The target is an AMP-binding enzyme from Actinomycetes, possibly a single domain of it, and the binder is a nanobody.

Target sequence: MIVGRIKDVINRAGEKVSAEEVERQLRTHPAVQDAAVIGVADTVLGERTYAFVVLDQADIRPSAMKEFLRGRGLATYKIPDRLIPVPQLPRTPMGKVDKKALRKLAPAVE

Starting nanobody: QVQLQESGGGLVQPGGSLRLSCAASGLTSDDYVMGWFRQAPGKEREFVAMIYWVIDLTDYADSVKGRFTISRDNGKNTVYLQMDSLKPEDTAVYYCAARRLSDDSLSPRGGFDSWGQGTQVTVSS

Predicted structure:
């Protein structure tokens, strides 16, 4: 279950990216069991888009995932800057994806 | 450079327990993944367990799930593998391993490039 938040919008170099939209597109890939998208502070862009993906089988190159998203028609500025595989998404006691925990895996870009 | 030193191996009876330790040095950031692998004689090295350095996110091989627990001590740069209900099939050299998070691969169990020297675990039948 994905819980959308009103303020789950990433401002990447002045372009607004909906985390929910990118998460939905990622989940259309046959190998993706779950996905979570966060914005991470960046000195150049304001924020960068990080996607954490749970895959159900063999390795997929990040470039192949990005090409998949382009093929779905996702605008270039919405394609995640980083794709990070995880064995499962961390969750709060209420069952929501714990995006605060995920931010610990994505330190600010230098 | 990351250096890894395992300890805690030994001889144990079936059904027994051991705790392995892996002391890590040279971790230059907090974006590492730590893992345990094992290699029995005549077999390829196989994945056992992994833990993310900064959050309690873990993964286990099916063969050890429910019996082994990976953990870390934030203050000591040390990763542990608690091995319970040991079987003769668990006999192997156990290796501690590390890698950084990377956007070069979407393989969570692969890409480990720093390795310890190994510690022997023997479960006598």
């Amino acid at each position: 279950m994905i819980v959308g938040r009103i303020k789950d919008v990433i401002n990447r170099a002045g372009e607004k990216v909906s985390a929910e939209e990118v998460e939905r597109q990622l989940r259309t890939h046959p190998a993706v069991q779950d996905a979570a998208v966060i914005g991470v502070a960046d000195t150049v862009l304001g924020e960068r888009t990080y996607a954490f993906v749970v895959l159900d089988q063999a390795d997929i190159r990040p470039s192949a995932m990005k090409e998949f998203l382009r093929g779905r028609g996702l605008a270039t500025y919405k394609i995640p800057d980083r794709l990070i595989p995880v064995p499962q998404l961390p969750r709060t006691p209420m069952g929501k994806v714990d995006k605060k925990a995920l931010r610990k895996l994505a330190p600010a870009v230098e | 450079q990351v250096q890894l030193q395992e300890s805690g191996g030994g001889l144990v009876q079936p059904g027994g327990s051991l705790r392995l330790s892996c002391a890590a040095s040279g971790l230059t950031s907090d974006d590492y993944v730590m893992g345990w692998f094992r290699q029995a004689p005549g077999k390829e090295r196989e994945f056992v367990a992994m833990i993310y350095w900064v959050i309690d996110l873990t993964d286990y091989a099916d063969s050890v799930k429910g019996r082994f627990t990976i953990s870390r001590d934030n203050g000591k740069n040390t990763v542990y593998l608690q091995m319970d209900s040991l079987k003769p099939e668990d006999t192997a050299v156990y290796y501690c391993a590390a890698r950084r998070l990377s956007d070069d691969s979407l393989s969570p169990r692969g890409g480990f490039d720093s390795w310890g020297q190994g510690t022997q675990v023997t479960v006598s039948s």

The site spans the target's strand around P85, the loop that follows, a patch near I60 and M65, and a helix carrying K104 and L105. The nanobody approaches with CDR2 and CDR3, and its numbering is simply sequential. Every structure and outcome here comes from computer prediction, with nothing measured in a lab. Each variant is built on the baseline, the best design so far.

## Variant 1

What does Y52H + L106S do? The binder's Y52, in CDR2, hydrogen-bonds to the target's P85 backbone and touches V86, P87 and L105. Its L106, in CDR3, nestles among target residues including I60, P62, M65 and L83.

Result: Predicted affinity falls sharply, with no reliable pose. Both mutations remove greasy surface, but their effects cannot be separated.

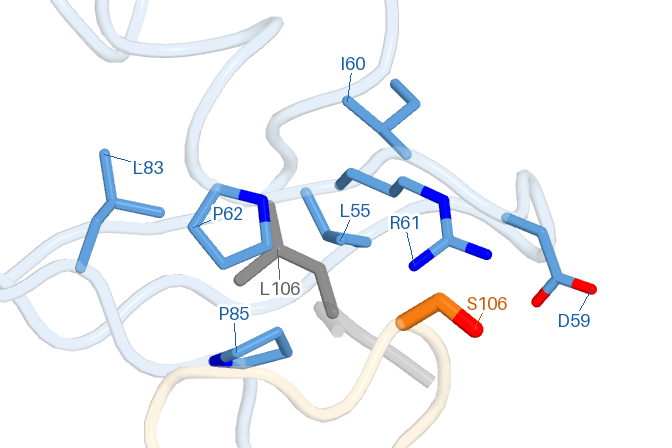
L106S near target I60, P62 and L83, with the old side chain gray, the new one orange and target residues blue. Each close-up shows one of several predicted models, with close polar atoms joined by dashes; the description keeps to bonds found in a majority of the models.

## Variant 2

How about S105R + L106Y? The binder's S105 only grazes target D59, P62 and P85, next to the well-surrounded L106.

Result: Predicted affinity falls, and the pose is uncertain. Either larger side chain could be crowding the patch.

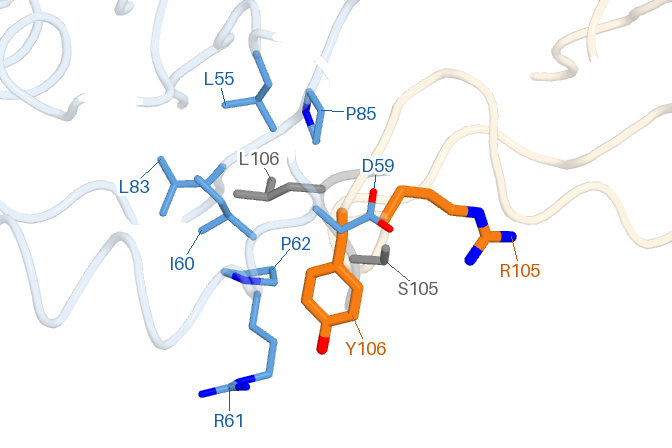
S105R + L106Y near target D59, I60 and P62.

## Variant 3

What happens with Y52K alone? Lysine replaces the binder's ring against target P87 and L105.

Result: A large fall in predicted affinity leaves no dependable pose. A flexible, charged chain probably suits this nonpolar surface poorly.

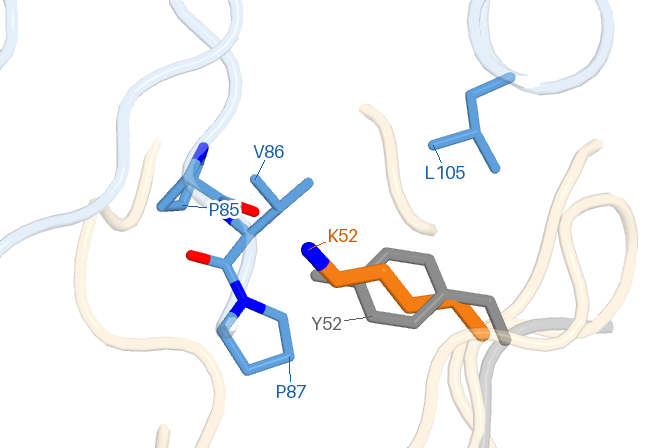
Y52K, laid onto the earlier pose, with target P85, P87 and L105.

## Variant 4

Where does P108A lead? The binder's P108, in CDR3, rests on target P85.

Result: Predicted affinity rises, and this becomes the baseline. A108 only brushes target L55 and Q57 to D59, while binder L106 gains contact with I84. Removing the rigid proline may let the loop settle better.

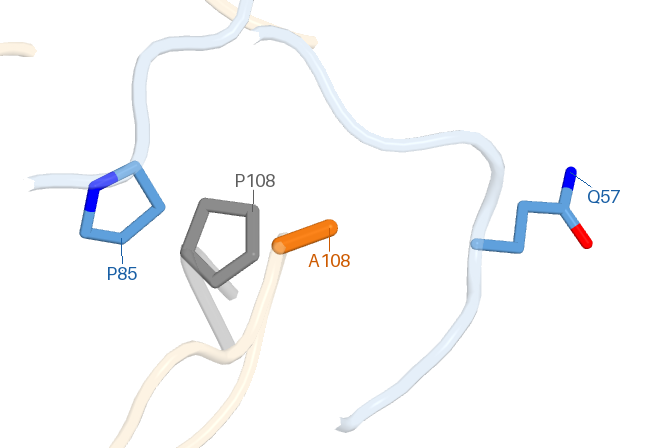
P108A with target Q57 and P85.

## Variant 5

What about L106M? The binder's leucine now touches target I60, P62, M65 and L83 to P85, with a backbone hydrogen bond to I60.

Result: Predicted affinity falls. Methionine reaches target L55 and R61 but loses M65, I84, P85 and the hydrogen bond. Leucine's branched shape seems to matter as well as its greasiness.

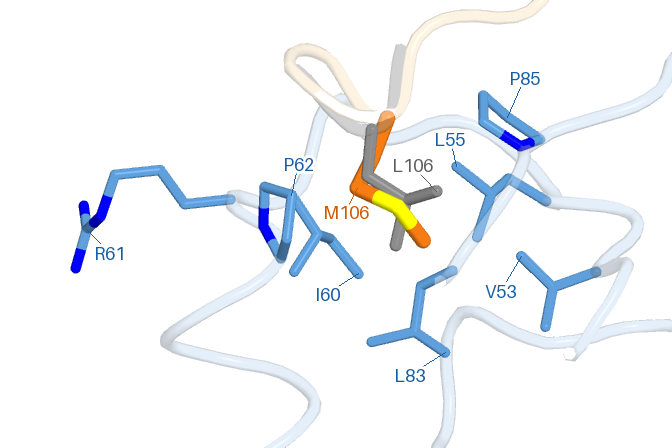
L106M among target L55, I60, P62 and L83.

## Variant 6

How does Y52F + D59Y fare? It removes the hydroxyl from binder Y52 and puts a ring at binder D59, a CDR2 residue lying against target P87.

Result: Predicted affinity falls steeply, and no clear pose emerges. Neither mutation can be singled out as the cause.

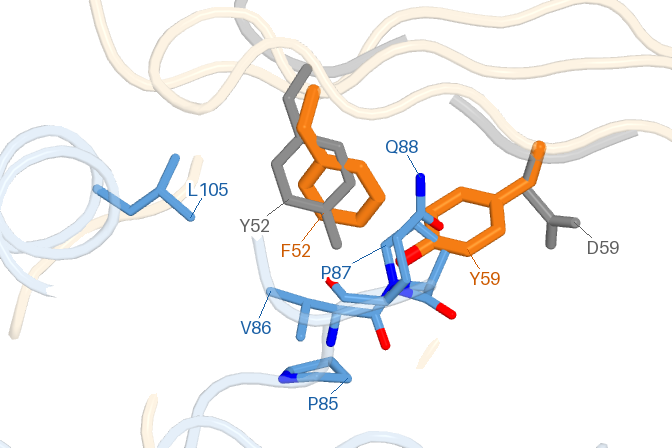
Y52F + D59Y, laid onto the earlier pose, near target P85 and P87.

## Variant 7

And D59R? This reverses the binder's charge beside target P87.

Result: Predicted affinity falls a long way, without a trustworthy pose. The old contact is no salt bridge, so size may matter as much as charge.

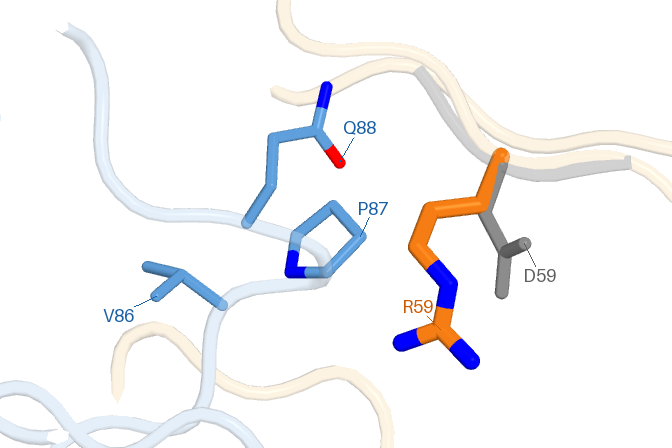
D59R, laid onto the earlier pose, with target V86, P87 and Q88.

## Variant 8

What comes of V54Q + S107L? Binder V54, in CDR2, leans on target K104, and binder S107, in CDR3, hydrogen-bonds to target D59.

Result: The fall in predicted affinity is large, and the pose is unresolved. Leucine cannot form serine's side-chain hydrogen bonds and glutamine is more polar than valine, so either might contribute.

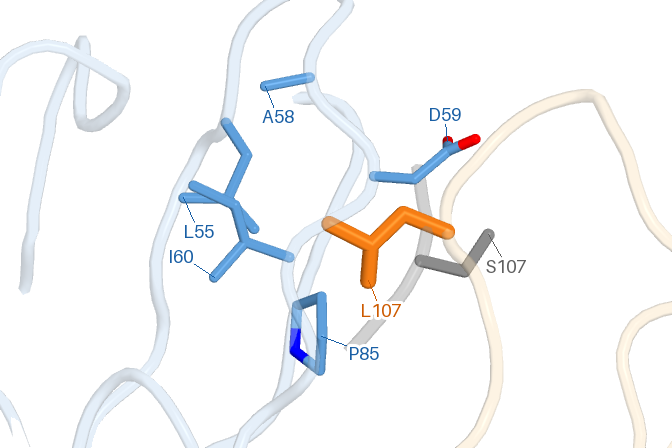
S107L near target A58, D59 and I60.

## Variant 9

What does L57I change? The binder's L57, in CDR2, lies along target V86, P87, Q88 and P90.

Result: Predicted affinity falls heavily, with no convincing pose. Isoleucine branches closer to the backbone, which may spoil a close fit.

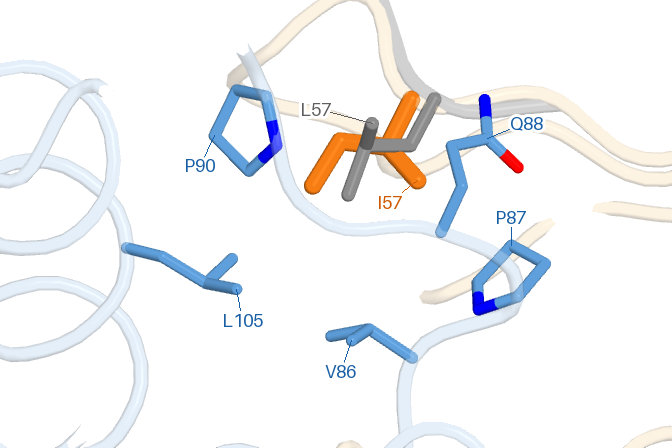
L57I beside target V86, P87, Q88 and P90.

## Variant 10

What about the same swap in CDR3, L101I? Binder L101 touches target I84 and L105.

Result: Predicted affinity rises sharply, giving a new baseline. I101 keeps target L105 and trades I84 for P107. Binder A108 settles onto P85 and V86, and L106 onto R61, while Y52 loses its hydrogen bond and both Y52 and L57 leave V86. CDR3 may sit better, though these mixed changes do not explain so large a gain.

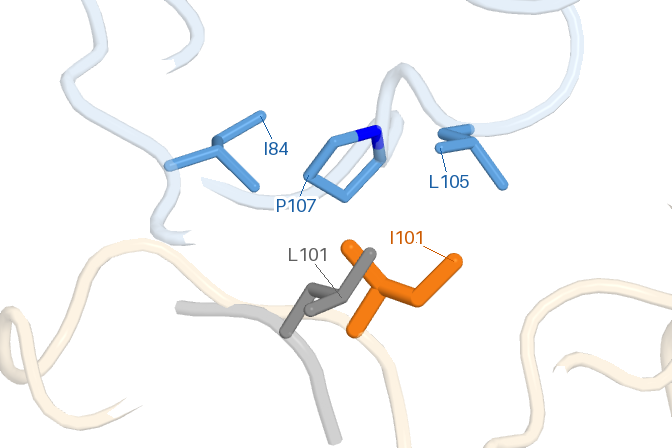
L101I with target I84, L105 and P107.

## Variant 11

How does R109F do? The binder's R109, in CDR3, hardly reaches target Q57.

Result: Predicted affinity falls drastically, and no pose is dependable. So faint a contact does not explain this, but the arginine might support the loop's shape.

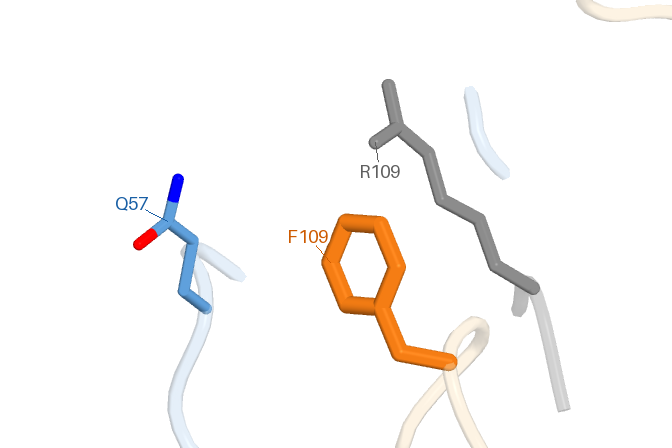
R109F near target Q57.

## Variant 12

What happens with A108W? The binder's alanine now rests on target P85, V86 and P87.

Result: There is a steep fall in predicted affinity. Tryptophan keeps P85 and P87 and reaches target L55 but loses V86, which binder L57 regains. Since alanine also outperforms proline here, a small side chain probably fits best.

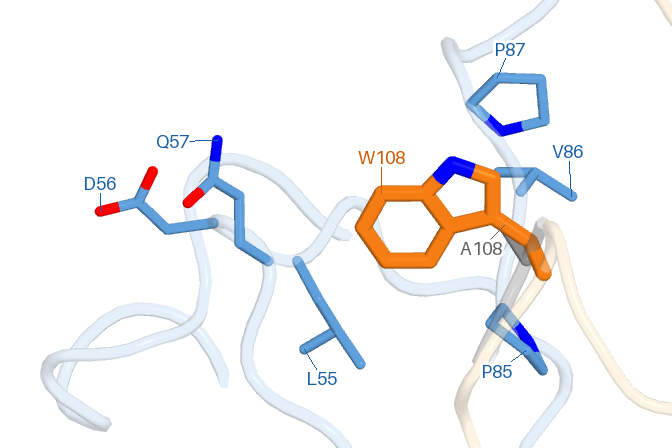
A108W among target L55, P85, V86 and P87.

## Variant 13

And L57F? Binder L57 currently touches target P87 and Q88.

Result: Predicted affinity falls far below the baseline, with the pose in doubt. Together with L57I, this suggests a preference for leucine's particular shape.

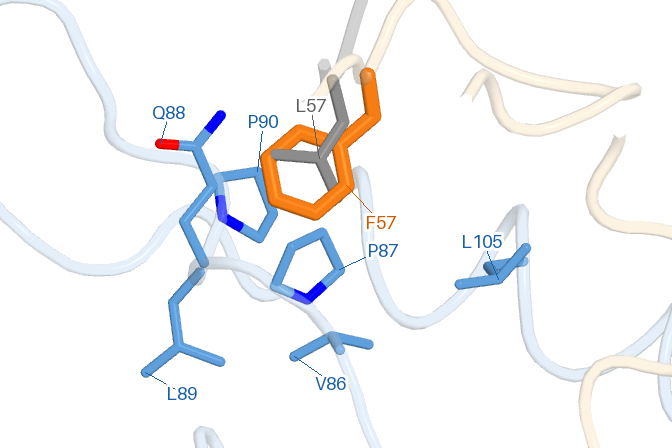
L57F near target P87, Q88 and P90.

## Variant 14

What does D31K + S107N do? Binder D31, in CDR1, has no lasting target contact, and binder S107 now just skims target P85.

Result: Predicted affinity rises, and both mutations join the baseline. K31 hydrogen-bonds to the target's K104 backbone, N107 touches target A58, and binder L57 regains V86. Either new contact could help, as could removing a negative charge near the target's basic helix.

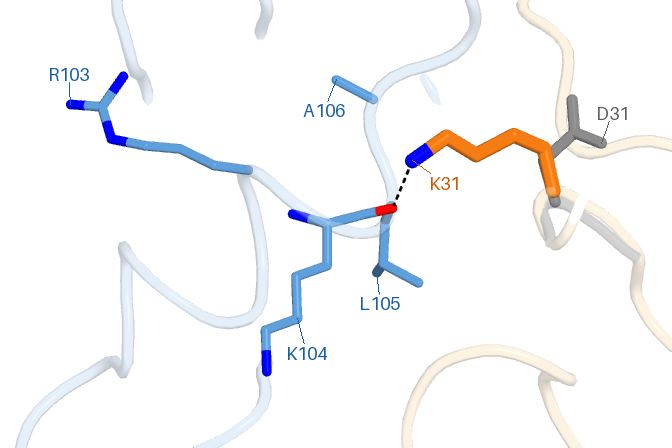
D31K near target R103, K104 and L105.

## Variant 15

How about D59E + S105I? Binder D59 sits against target P87, while binder S105 lightly touches P62 and P85.

Result: Predicted affinity falls. E59 keeps P87, I105 meets target D59, and binder L106 regains its backbone bond to I60, but L57 loses V86. A greasy side chain beside an acid may be unfavorable, though neither mutation is tested alone.

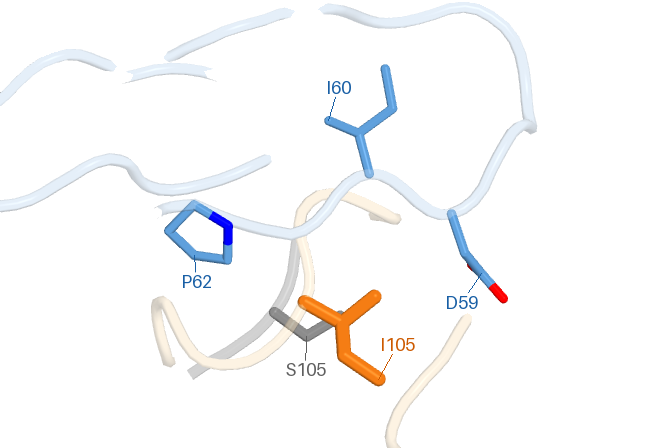
S105I with target D59, I60 and P62.

## Variant 16

Where does L106E lead? The binder's leucine contacts target L55, I60, R61, P62, M65 and L83.

Result: Predicted affinity falls. Glutamate keeps I60 and R61 but loses the rest and sits near the like-charged target D59. Repulsion and lost packing likely outweigh new hydrogen bonds from its backbone to I60 and from binder N107 to that aspartate.

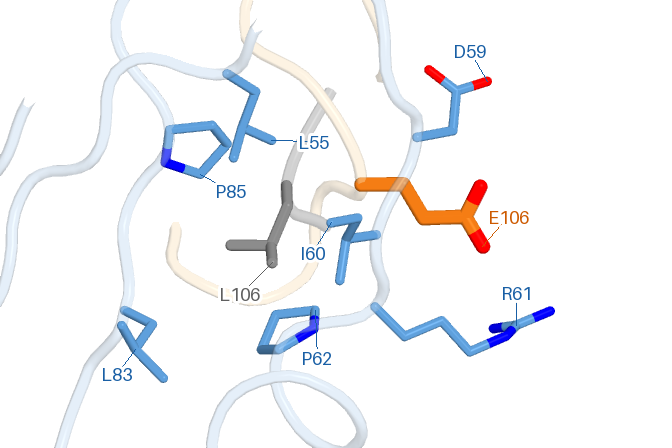
L106E near target D59, I60 and R61.

## What this target wants

The best design is variant 14, carrying D31K + L101I + S107N + P108A. Its modelled interface is confident, and its predicted affinity is far above the start's.

Final nanobody: QVQLQESGGGLVQPGGSLRLSCAASGLTSDKYVMGWFRQAPGKEREFVAMIYWVIDLTDYADSVKGRFTISRDNGKNTVYLQMDSLKPEDTAVYYCAARRISDDSLNARGGFDSWGQGTQVTVSS

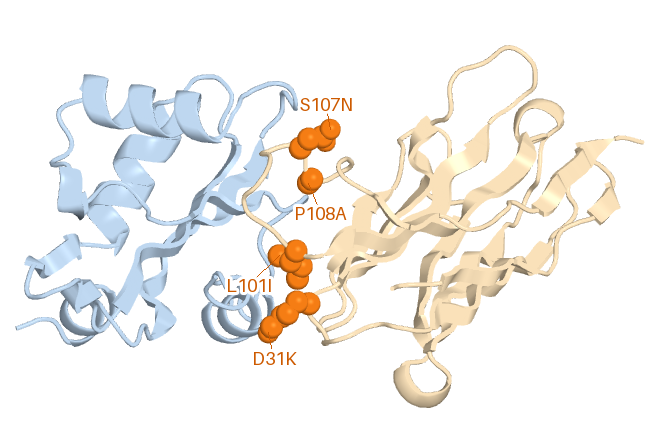
The final complex, with the target pale blue, the binder pale orange and changed side chains as orange spheres.

The predictions favor a mostly nonpolar interface with closely matched shapes. In the binder's CDR3, they favor leucine at 106 for the target's I60, P62 and M65 patch, isoleucine at 101 against L105, and small alanine at 108 over P85. In CDR2, they favor keeping Y52, L57 and D59 around target P87.

Polar contacts complete the modelled interface. Binder K31 and N107 are favored as a pair, while binder D103's salt bridge to target R82 and binder T58's backbone bond to target Q88 persist untested.

The predictions argue against bulk at binder position 108, lysine at 52, arginine at 59, an acid at 106 and phenylalanine at 109. Even conservative swaps need checking: leucine to isoleucine greatly raises predicted affinity at 101 and greatly lowers it at 57.